# Reshaping an antibody Fv against YbxF

A leucine at the start of a helix, flanked by an aspartate and a proline, is the landmark of this site: a greasy side chain in acidic surroundings. It belongs to the target, the RNA-binding protein YbxF from Geobacillus stearothermophilus. Every structure and binding effect described here is computed, and none is measured.

Target sequence: MSYEKVLQAGKIVIGTKQTIRALKEGEATEVIVAEDADLPIIEKVTAAANEANVPVTKVDSMKKLGKACKIQVGAAAVAILR

Starting Fv: VH: QVQLQESGPGLVKPSETLSLTCTVSGFSVSNGDWHWVRQAPGKGLEWLGVIFSSGSTFYNTPFTSRLTISVDTSKNQFSLKLSSVTAADTAVYYCARLSDLTFDHWGQGTLVTVSS VL: EIVLTQSPDFQSVTPKEKVTITCRASQSVESYLHWYQQKPDQSPKLLIKHASTLESGIPSRFSGSGSGTDFTLTINSLEAEDAATYYCQQSLRLPLTFGQGTKLEIK

In silico complex, binder last:
Amino acid sequence: MSYEKVLQAGKIVIGTKQTIRALKEGEATEVIVAEDADLPIIEKVTAAANEANVPVTKVDSMKKLGKACKIQVGAAAVAILR
Amino acid sequence: QVQLQESGPGLVKPSETLSLTCTVSGFSVSNGDWHWVRQAPGKGLEWLGVIFSSGSTFYNTPFTSRLTISVDTSKNQFSLKLSSVTAADTAVYYCARLSDLTFDHWGQGTLVTVSS
Amino acid sequence: EIVLTQSPDFQSVTPKEKVTITCRASQSVESYLHWYQQKPDQSPKLLIKHASTLESGIPSRFSGSGSGTDFTLTINSLEAEDAATYYCQQSLRLPLTFGQGTKLEIK
């Protein structure tokens, strides 16, 4: 059901750089990260979310996460915005 | 200075649960990514899983149904439980910290033998 | 899963010789490849991080090179204390994986 959070979200940003920026700017309420993404990406996103006290939800596939965001490529990280 | 120390029973009966604790000193367990690695006698290193500072976990494929890694922040510890053990689970178990994508600190290791 | 294959499995070497150990990854790990030394009855010790960066406190006779799929650990002038098993390890992708190890012994 973790992909459902993305499908039902009103505002999102897609991608590692955009997710980290949203976390640093206090705009993110939740972050979704794919378990099959590269570890340096997972660690960077997780660290930024921890600093911002924002919960991280893991999902099993970049491909499925990209599909939930309605894009034609995989997504490693997505932030749900306020 | 960061130090890791494994503790737990050295002998576990087949079909029971192997349970180990890693005590962390010199660093807050809530700020690190904590791993378990094992080494069967005479064999190489096998990565078991991680608990991230966020609380998210990832377990190596053969262990997804049997492995639990958890953190106890009040005791500054993280732990491993491996259910339904067999003789194949006999190994030295290491706790380790991943920092800057490397294992820069390891515990001393503890031998766990699975035997009747 | 990324498989790391080391070569050789075992090598008996003479002090002062140059030793080369290789690690080949089944797919690119970029530069996220690290080397560890393990002596009998001890935990592994980090030697080289990110393919080529020497960890603090490690003698300069150790060096690492490579990127992508092919990596090399070099001990430029072997010392008796270097008898150990050496492991490569990748941290690009979960699950993390180690090479099978290369055991060095002194002749």

Binder residues are marked VH or VL, and unmarked residues are the target's. Numbering runs sequentially along each chain rather than following an antibody scheme. At the outset the landmark leucine, L39, lies among VH F52, VH L101, VL L94 and VL L96. Each mutant is built on the current lead, initially the starting Fv.

## Mutant 1: VH F52N

VH F52, in CDR-H2, rests against L39 and I42. With asparagine there, predicted affinity is far lower, and no reliable pose emerges. A small amide is probably a poor substitute for a ring covering two aliphatic side chains.

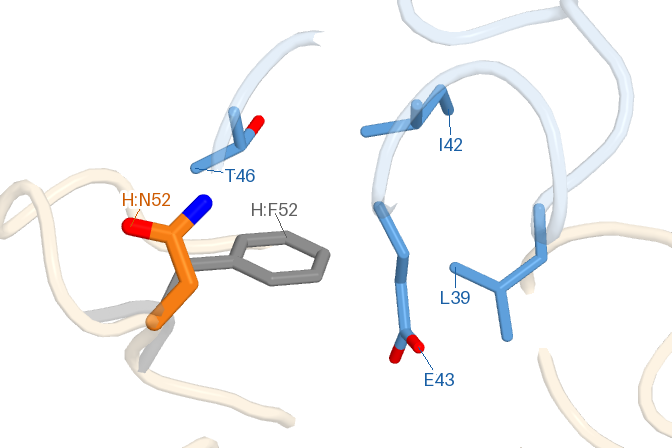
VH F52N overlaid on the earlier pose near L39, I42, E43 and T46, with the old side chain gray, the new one orange and target residues blue. In every panel, a dashed line is a polar contact in that particular model; the description keeps to bonds found in a majority of the models.

## Mutant 2: VL S91V

VL S91, in CDR-L3, only grazes L39 and P40. Valine is about level by the score and is not kept. It reaches the target no better, while VH S54 loses contact with V56 and VL L96 with L39.

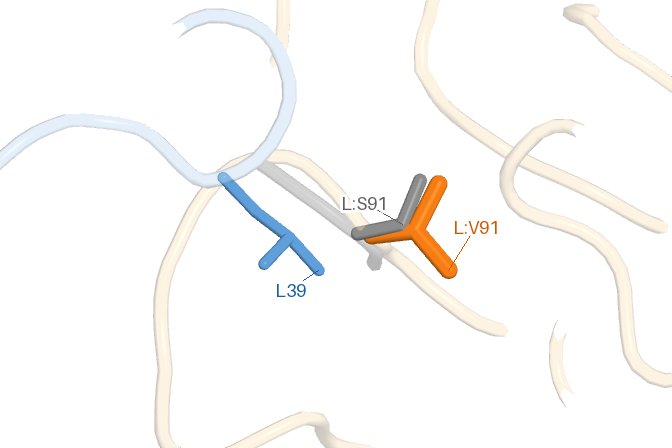
VL S91V beside target L39.

## Mutant 3: VL L92Y

VL L92 lies against D38 and P40 and makes a main-chain hydrogen bond with the backbone of L39. The tyrosine mutant is predicted to bind more weakly. It cannot be placed with confidence; perhaps the larger ring prevents the two backbones from meeting.

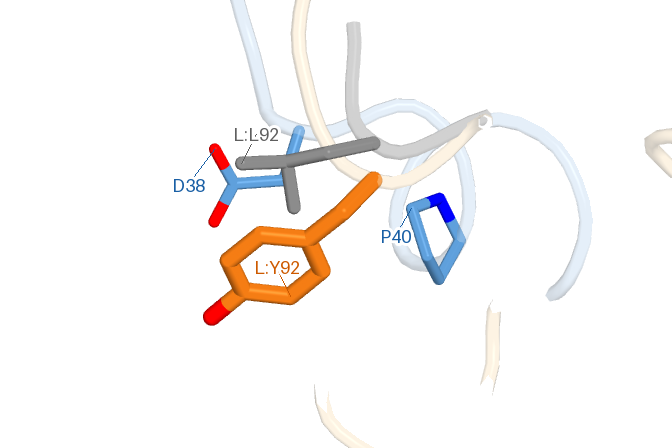
VL L92Y with target D38 and P40.

## Mutant 4: VH F58M

Methionine replaces VH F58, a CDR-H2 ring that leans on E35. Predicted affinity hardly moves, and the current lead stands. The methionine finds no consistent partner and VH S54 slips off V56, so neither lost contact seems essential at this stage.

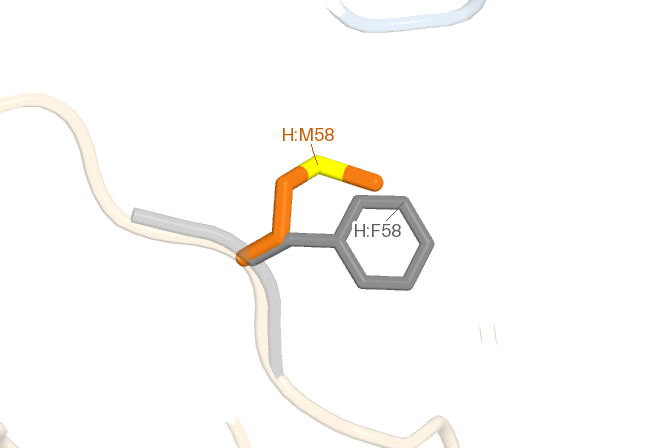
VH F58M, with the old binder overlaid on the new pose and no target residue near enough to draw.

## Mutant 5: VH S54G, VL E30R and VL S91T

VH S54 touches V56, VL E30 in CDR-L1 sits near the like-charged D38, and VL S91 skims L39 and P40. With all three edited, the modelled interface improves, and this becomes the current lead.

VL R30 forms a salt bridge with D38. VH G54 has no steady contact, VL T91 remains marginal, and VL L96 leaves L39. Turning repulsion into attraction is an appealing explanation, but no edit is tested alone, so the credit stays with the trio.

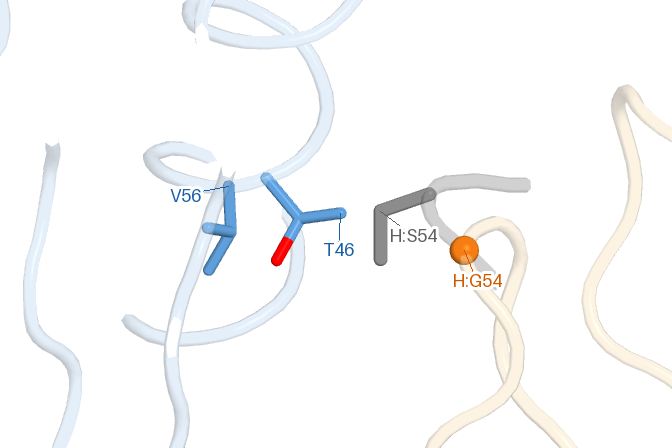
VH S54G near target T46 and V56.

## Mutant 6: VH L101Y

In the current lead, VH L101 of CDR-H3 contacts L39 and P40. The tyrosine version is predicted to bind more tightly and is carried forward. Its ring keeps both contacts and extends to E43, with which it also forms a hydrogen bond, while VH F58 gains I42 and K58. Tyrosine plausibly suits this boundary because it covers nonpolar surface and offers a hydroxyl to the carboxylate beyond.

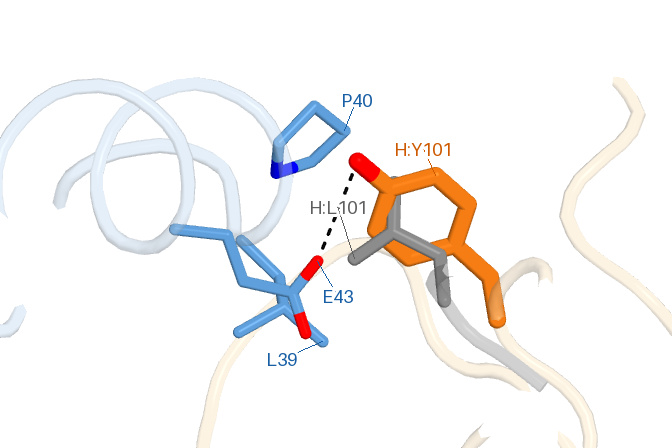
VH L101Y with target L39, P40 and E43.

## Mutant 7: VH N31S

VH N31, in CDR-H1, has no stable contact with YbxF. Serine leaves predicted affinity essentially unchanged and is not adopted. It too finds no partner, as expected for a position outside the interface.

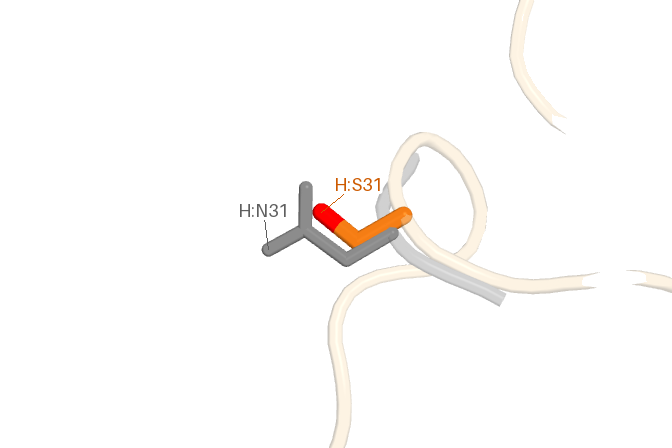
VH N31S, with no target residue close enough to show.

## Mutant 8: VH D33S, VH Y101F and VL L94D

VH D33 sits near the like-charged E43, VH Y101 covers L39 and P40 while hydrogen bonding to E43, and VL L94 touches L39. The triple mutant is far inferior by the score and has no trustworthy pose. Any relief of repulsion may be outweighed by losing the hydroxyl or by putting a carboxylate against L39, but these effects cannot be separated.

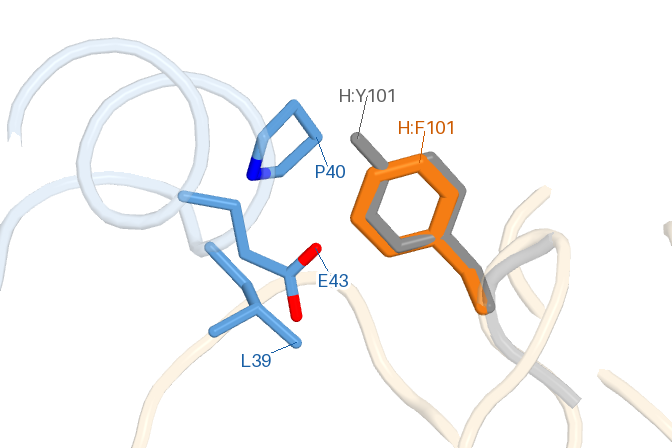
VH Y101F alongside target L39, P40 and E43.

## Mutant 9: VL L92Y

This edit returns in the newer background, where VL L92 touches D38 and retains its backbone bond to L39. Predicted affinity is much lower, and again the pose is uncertain. Two losses in different backgrounds suggest that the ring fits this spot poorly.

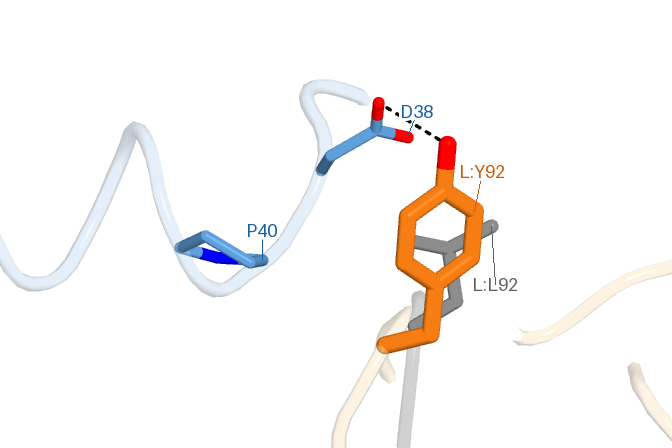
VL L92Y next to target D38 and P40.

## Mutant 10: VH S56T

VH S56, in CDR-H2, just brushes T46 and V56. Threonine is superior by the score and joins the current lead. It settles against T46, probably because the added methyl bridges a small gap without sacrificing the hydroxyl.

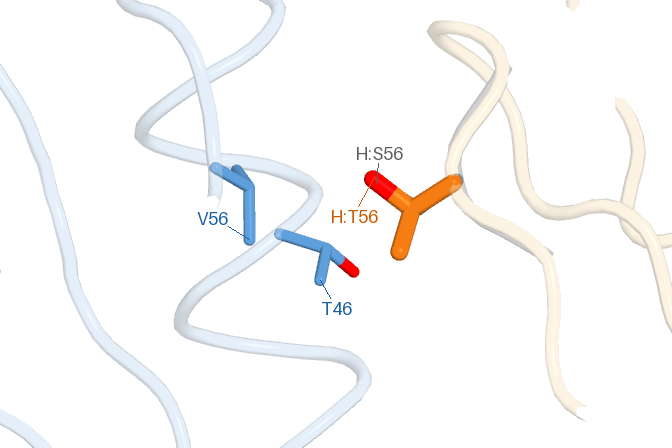
VH S56T with target T46 and V56.

## Mutant 11: VL L94Y

Tyrosine replaces VL L94, which rests on L39. The modelled interface is neither better nor worse, so leucine stays. The ring reaches both L39 and I42, but VH F52 loses L39 and VH T56 loses T46, which looks like an even trade.

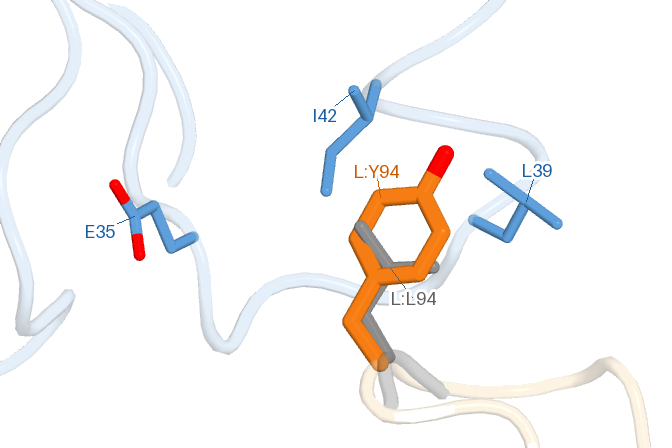
VL L94Y near target E35, L39 and I42.

## Mutant 12: VH F52I, VH G54E and VH T56V

Within CDR-H2, VH F52 covers L39 and I42, VH G54 scarcely reaches N50, and VH T56 meets T46. When all three change, the modelled interface deteriorates. VH I52 now contacts T46, VH E54 contacts N50, and VH V56 meets the target's V56. Each finds a partner, but the shift away from L39 and I42 may be costly, as may the added acid.

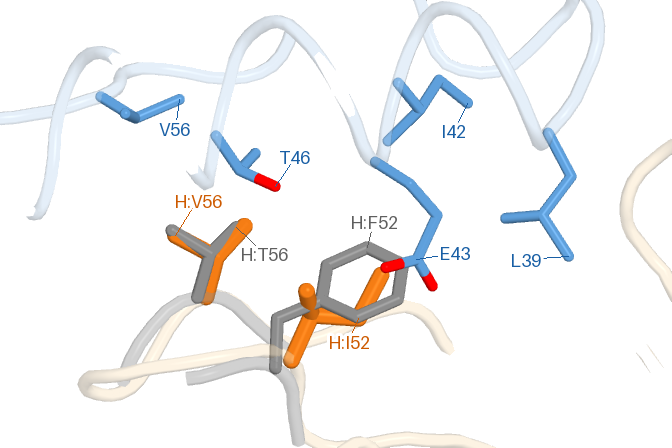
VH F52I and VH T56V with target L39, I42, E43, T46 and V56.

## Mutant 13: VH G54D

Here only VH G54, in glancing contact with N50, changes. The aspartate mutant is predicted to bind far more weakly. Its side chain lies against T46 and N50, while VH T56 loses T46. Crowding, the cost of desolvating a carboxylate, or loss of glycine's backbone freedom could each outweigh the new contacts.

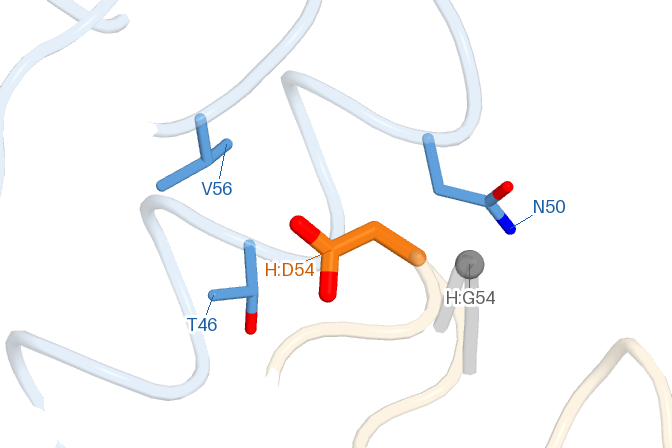
VH G54D beside target T46, N50 and V56.

## Mutant 14: VH F58N

By now VH F58 spans E35, I42 and K58. Asparagine is far inferior by the score and yields no dependable pose. Since methionine was tolerated, the position may need nonpolar bulk more than aromaticity, although that edit came when the ring had fewer partners.

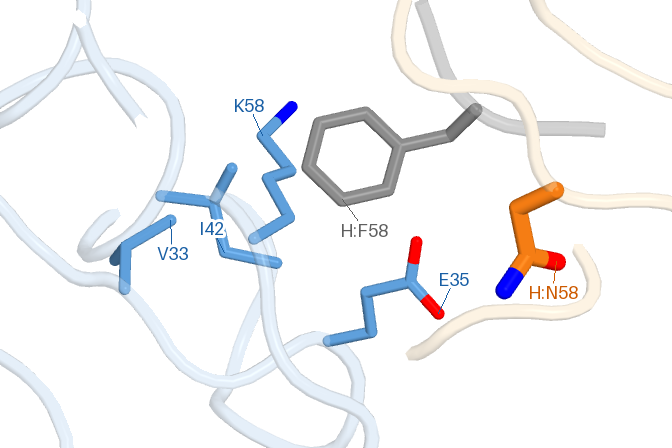
VH F58N with target V33, E35, I42 and K58.

## Mutant 15: VH T57N, VL Y32M and VL L94Y

VH T57 hydrogen bonds to K58 through its backbone, VL Y32 sits on P40, and VL L94 on L39. Predicted affinity is about the same, and the edits are not retained. VH N57 keeps the backbone bond, which plausibly depends little on the side chain, and VL M32 still covers P40. VL Y94 again adds I42, with the same losses at VH F52 and VH T56 as in mutant 11.

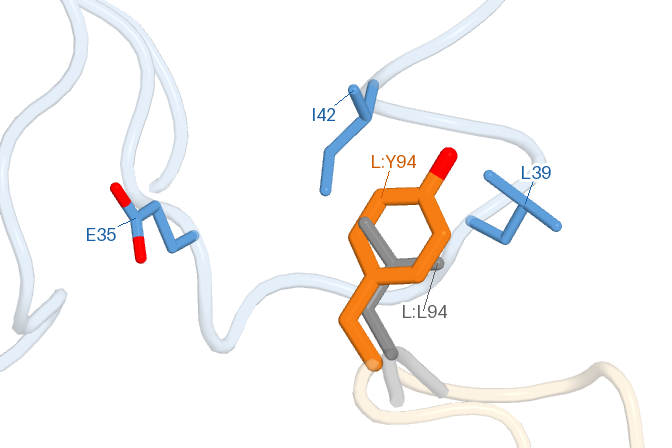
VL L94Y alongside target E35, L39 and I42.

## Mutant 16: VH T56R, VL L92P and VL R93W

VH T56 touches T46, VL L92 contacts D38 and bonds to the L39 backbone, and VL R93 lies against D38 in a salt bridge. The modelled interface deteriorates sharply, leaving no credible pose. All three edits are suspects: arginine is much bulkier than threonine, proline constrains the backbone and lacks an amide hydrogen, and tryptophan cannot form the salt bridge.

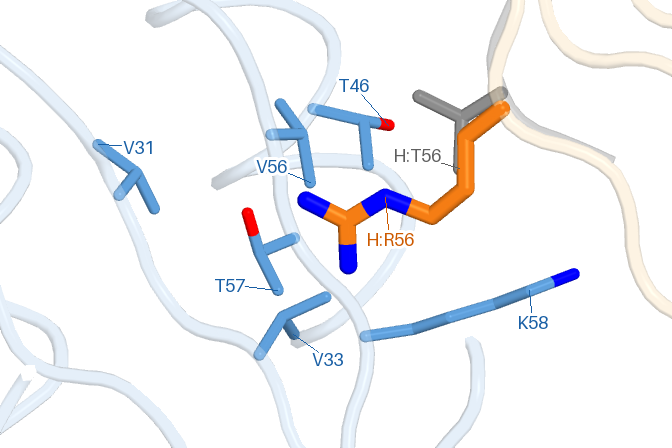
VH T56R overlaid on the earlier pose, near target residues including T46, V56 and K58.

## Mutant 17: VL L94M

VL L94, still against L39, becomes methionine. The mutant ties with the current lead by the score and is set aside. Methionine reaches I42 as well as L39, and the contacts do not explain why this brings no gain.

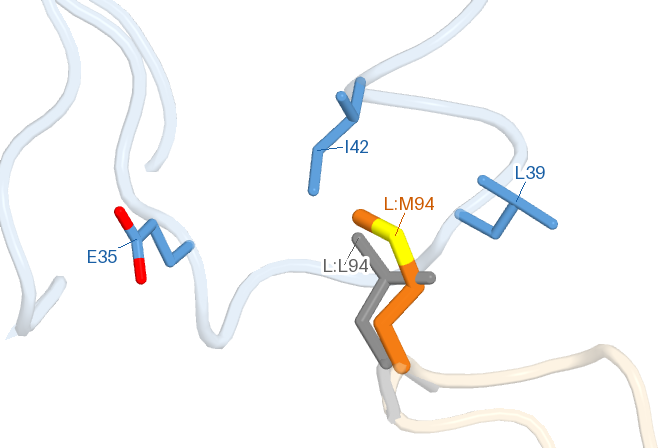
VL L94M with target E35, L39 and I42.

## The final design and what YbxF wants

The best design is mutant 10, carrying VH S54G, VH S56T, VH L101Y, VL E30R and VL S91T. Its predicted affinity is far higher than that of the starting Fv, and its interface is modelled with confidence.

Final Fv: VH: QVQLQESGPGLVKPSETLSLTCTVSGFSVSNGDWHWVRQAPGKGLEWLGVIFSGGTTFYNTPFTSRLTISVDTSKNQFSLKLSSVTAADTAVYYCARLSDYTFDHWGQGTLVTVSS VL: EIVLTQSPDFQSVTPKEKVTITCRASQSVRSYLHWYQQKPDQSPKLLIKHASTLESGIPSRFSGSGSGTDFTLTINSLEAEDAATYYCQQTLRLPLTFGQGTKLEIK

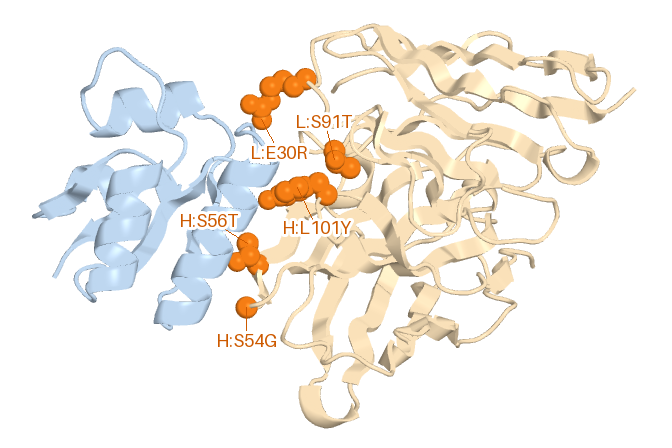
The final complex, with YbxF pale blue, the Fv pale orange and side chains that differ from the start as orange spheres.

The predictions favor a nonpolar collar around L39, P40 and I42. That means phenylalanine at VH 52, a large hydrophobic residue at VH 58, and tyrosine at VH 101, where it also bonds to E43. VL 94 accepts leucine, methionine or tyrosine, whereas VL 92 prefers leucine to tyrosine, with its backbone bonded to L39.

At the rim, they favor threonine at VH 56 against T46, and the best design keeps glycine at VH 54 and the VH 57 backbone bond to K58. Positive charge appears to suit D38: VL R93 pairs with it, although the VL R30 salt bridge is not among the final contacts.

The edits to avoid, by these predictions, are asparagine at VH 52 or VH 58, tyrosine at VL 92, and an acid at VH 54. An acid at VL 94, proline at VL 92 and loss of VL R93 also look risky, though each is seen only alongside other edits.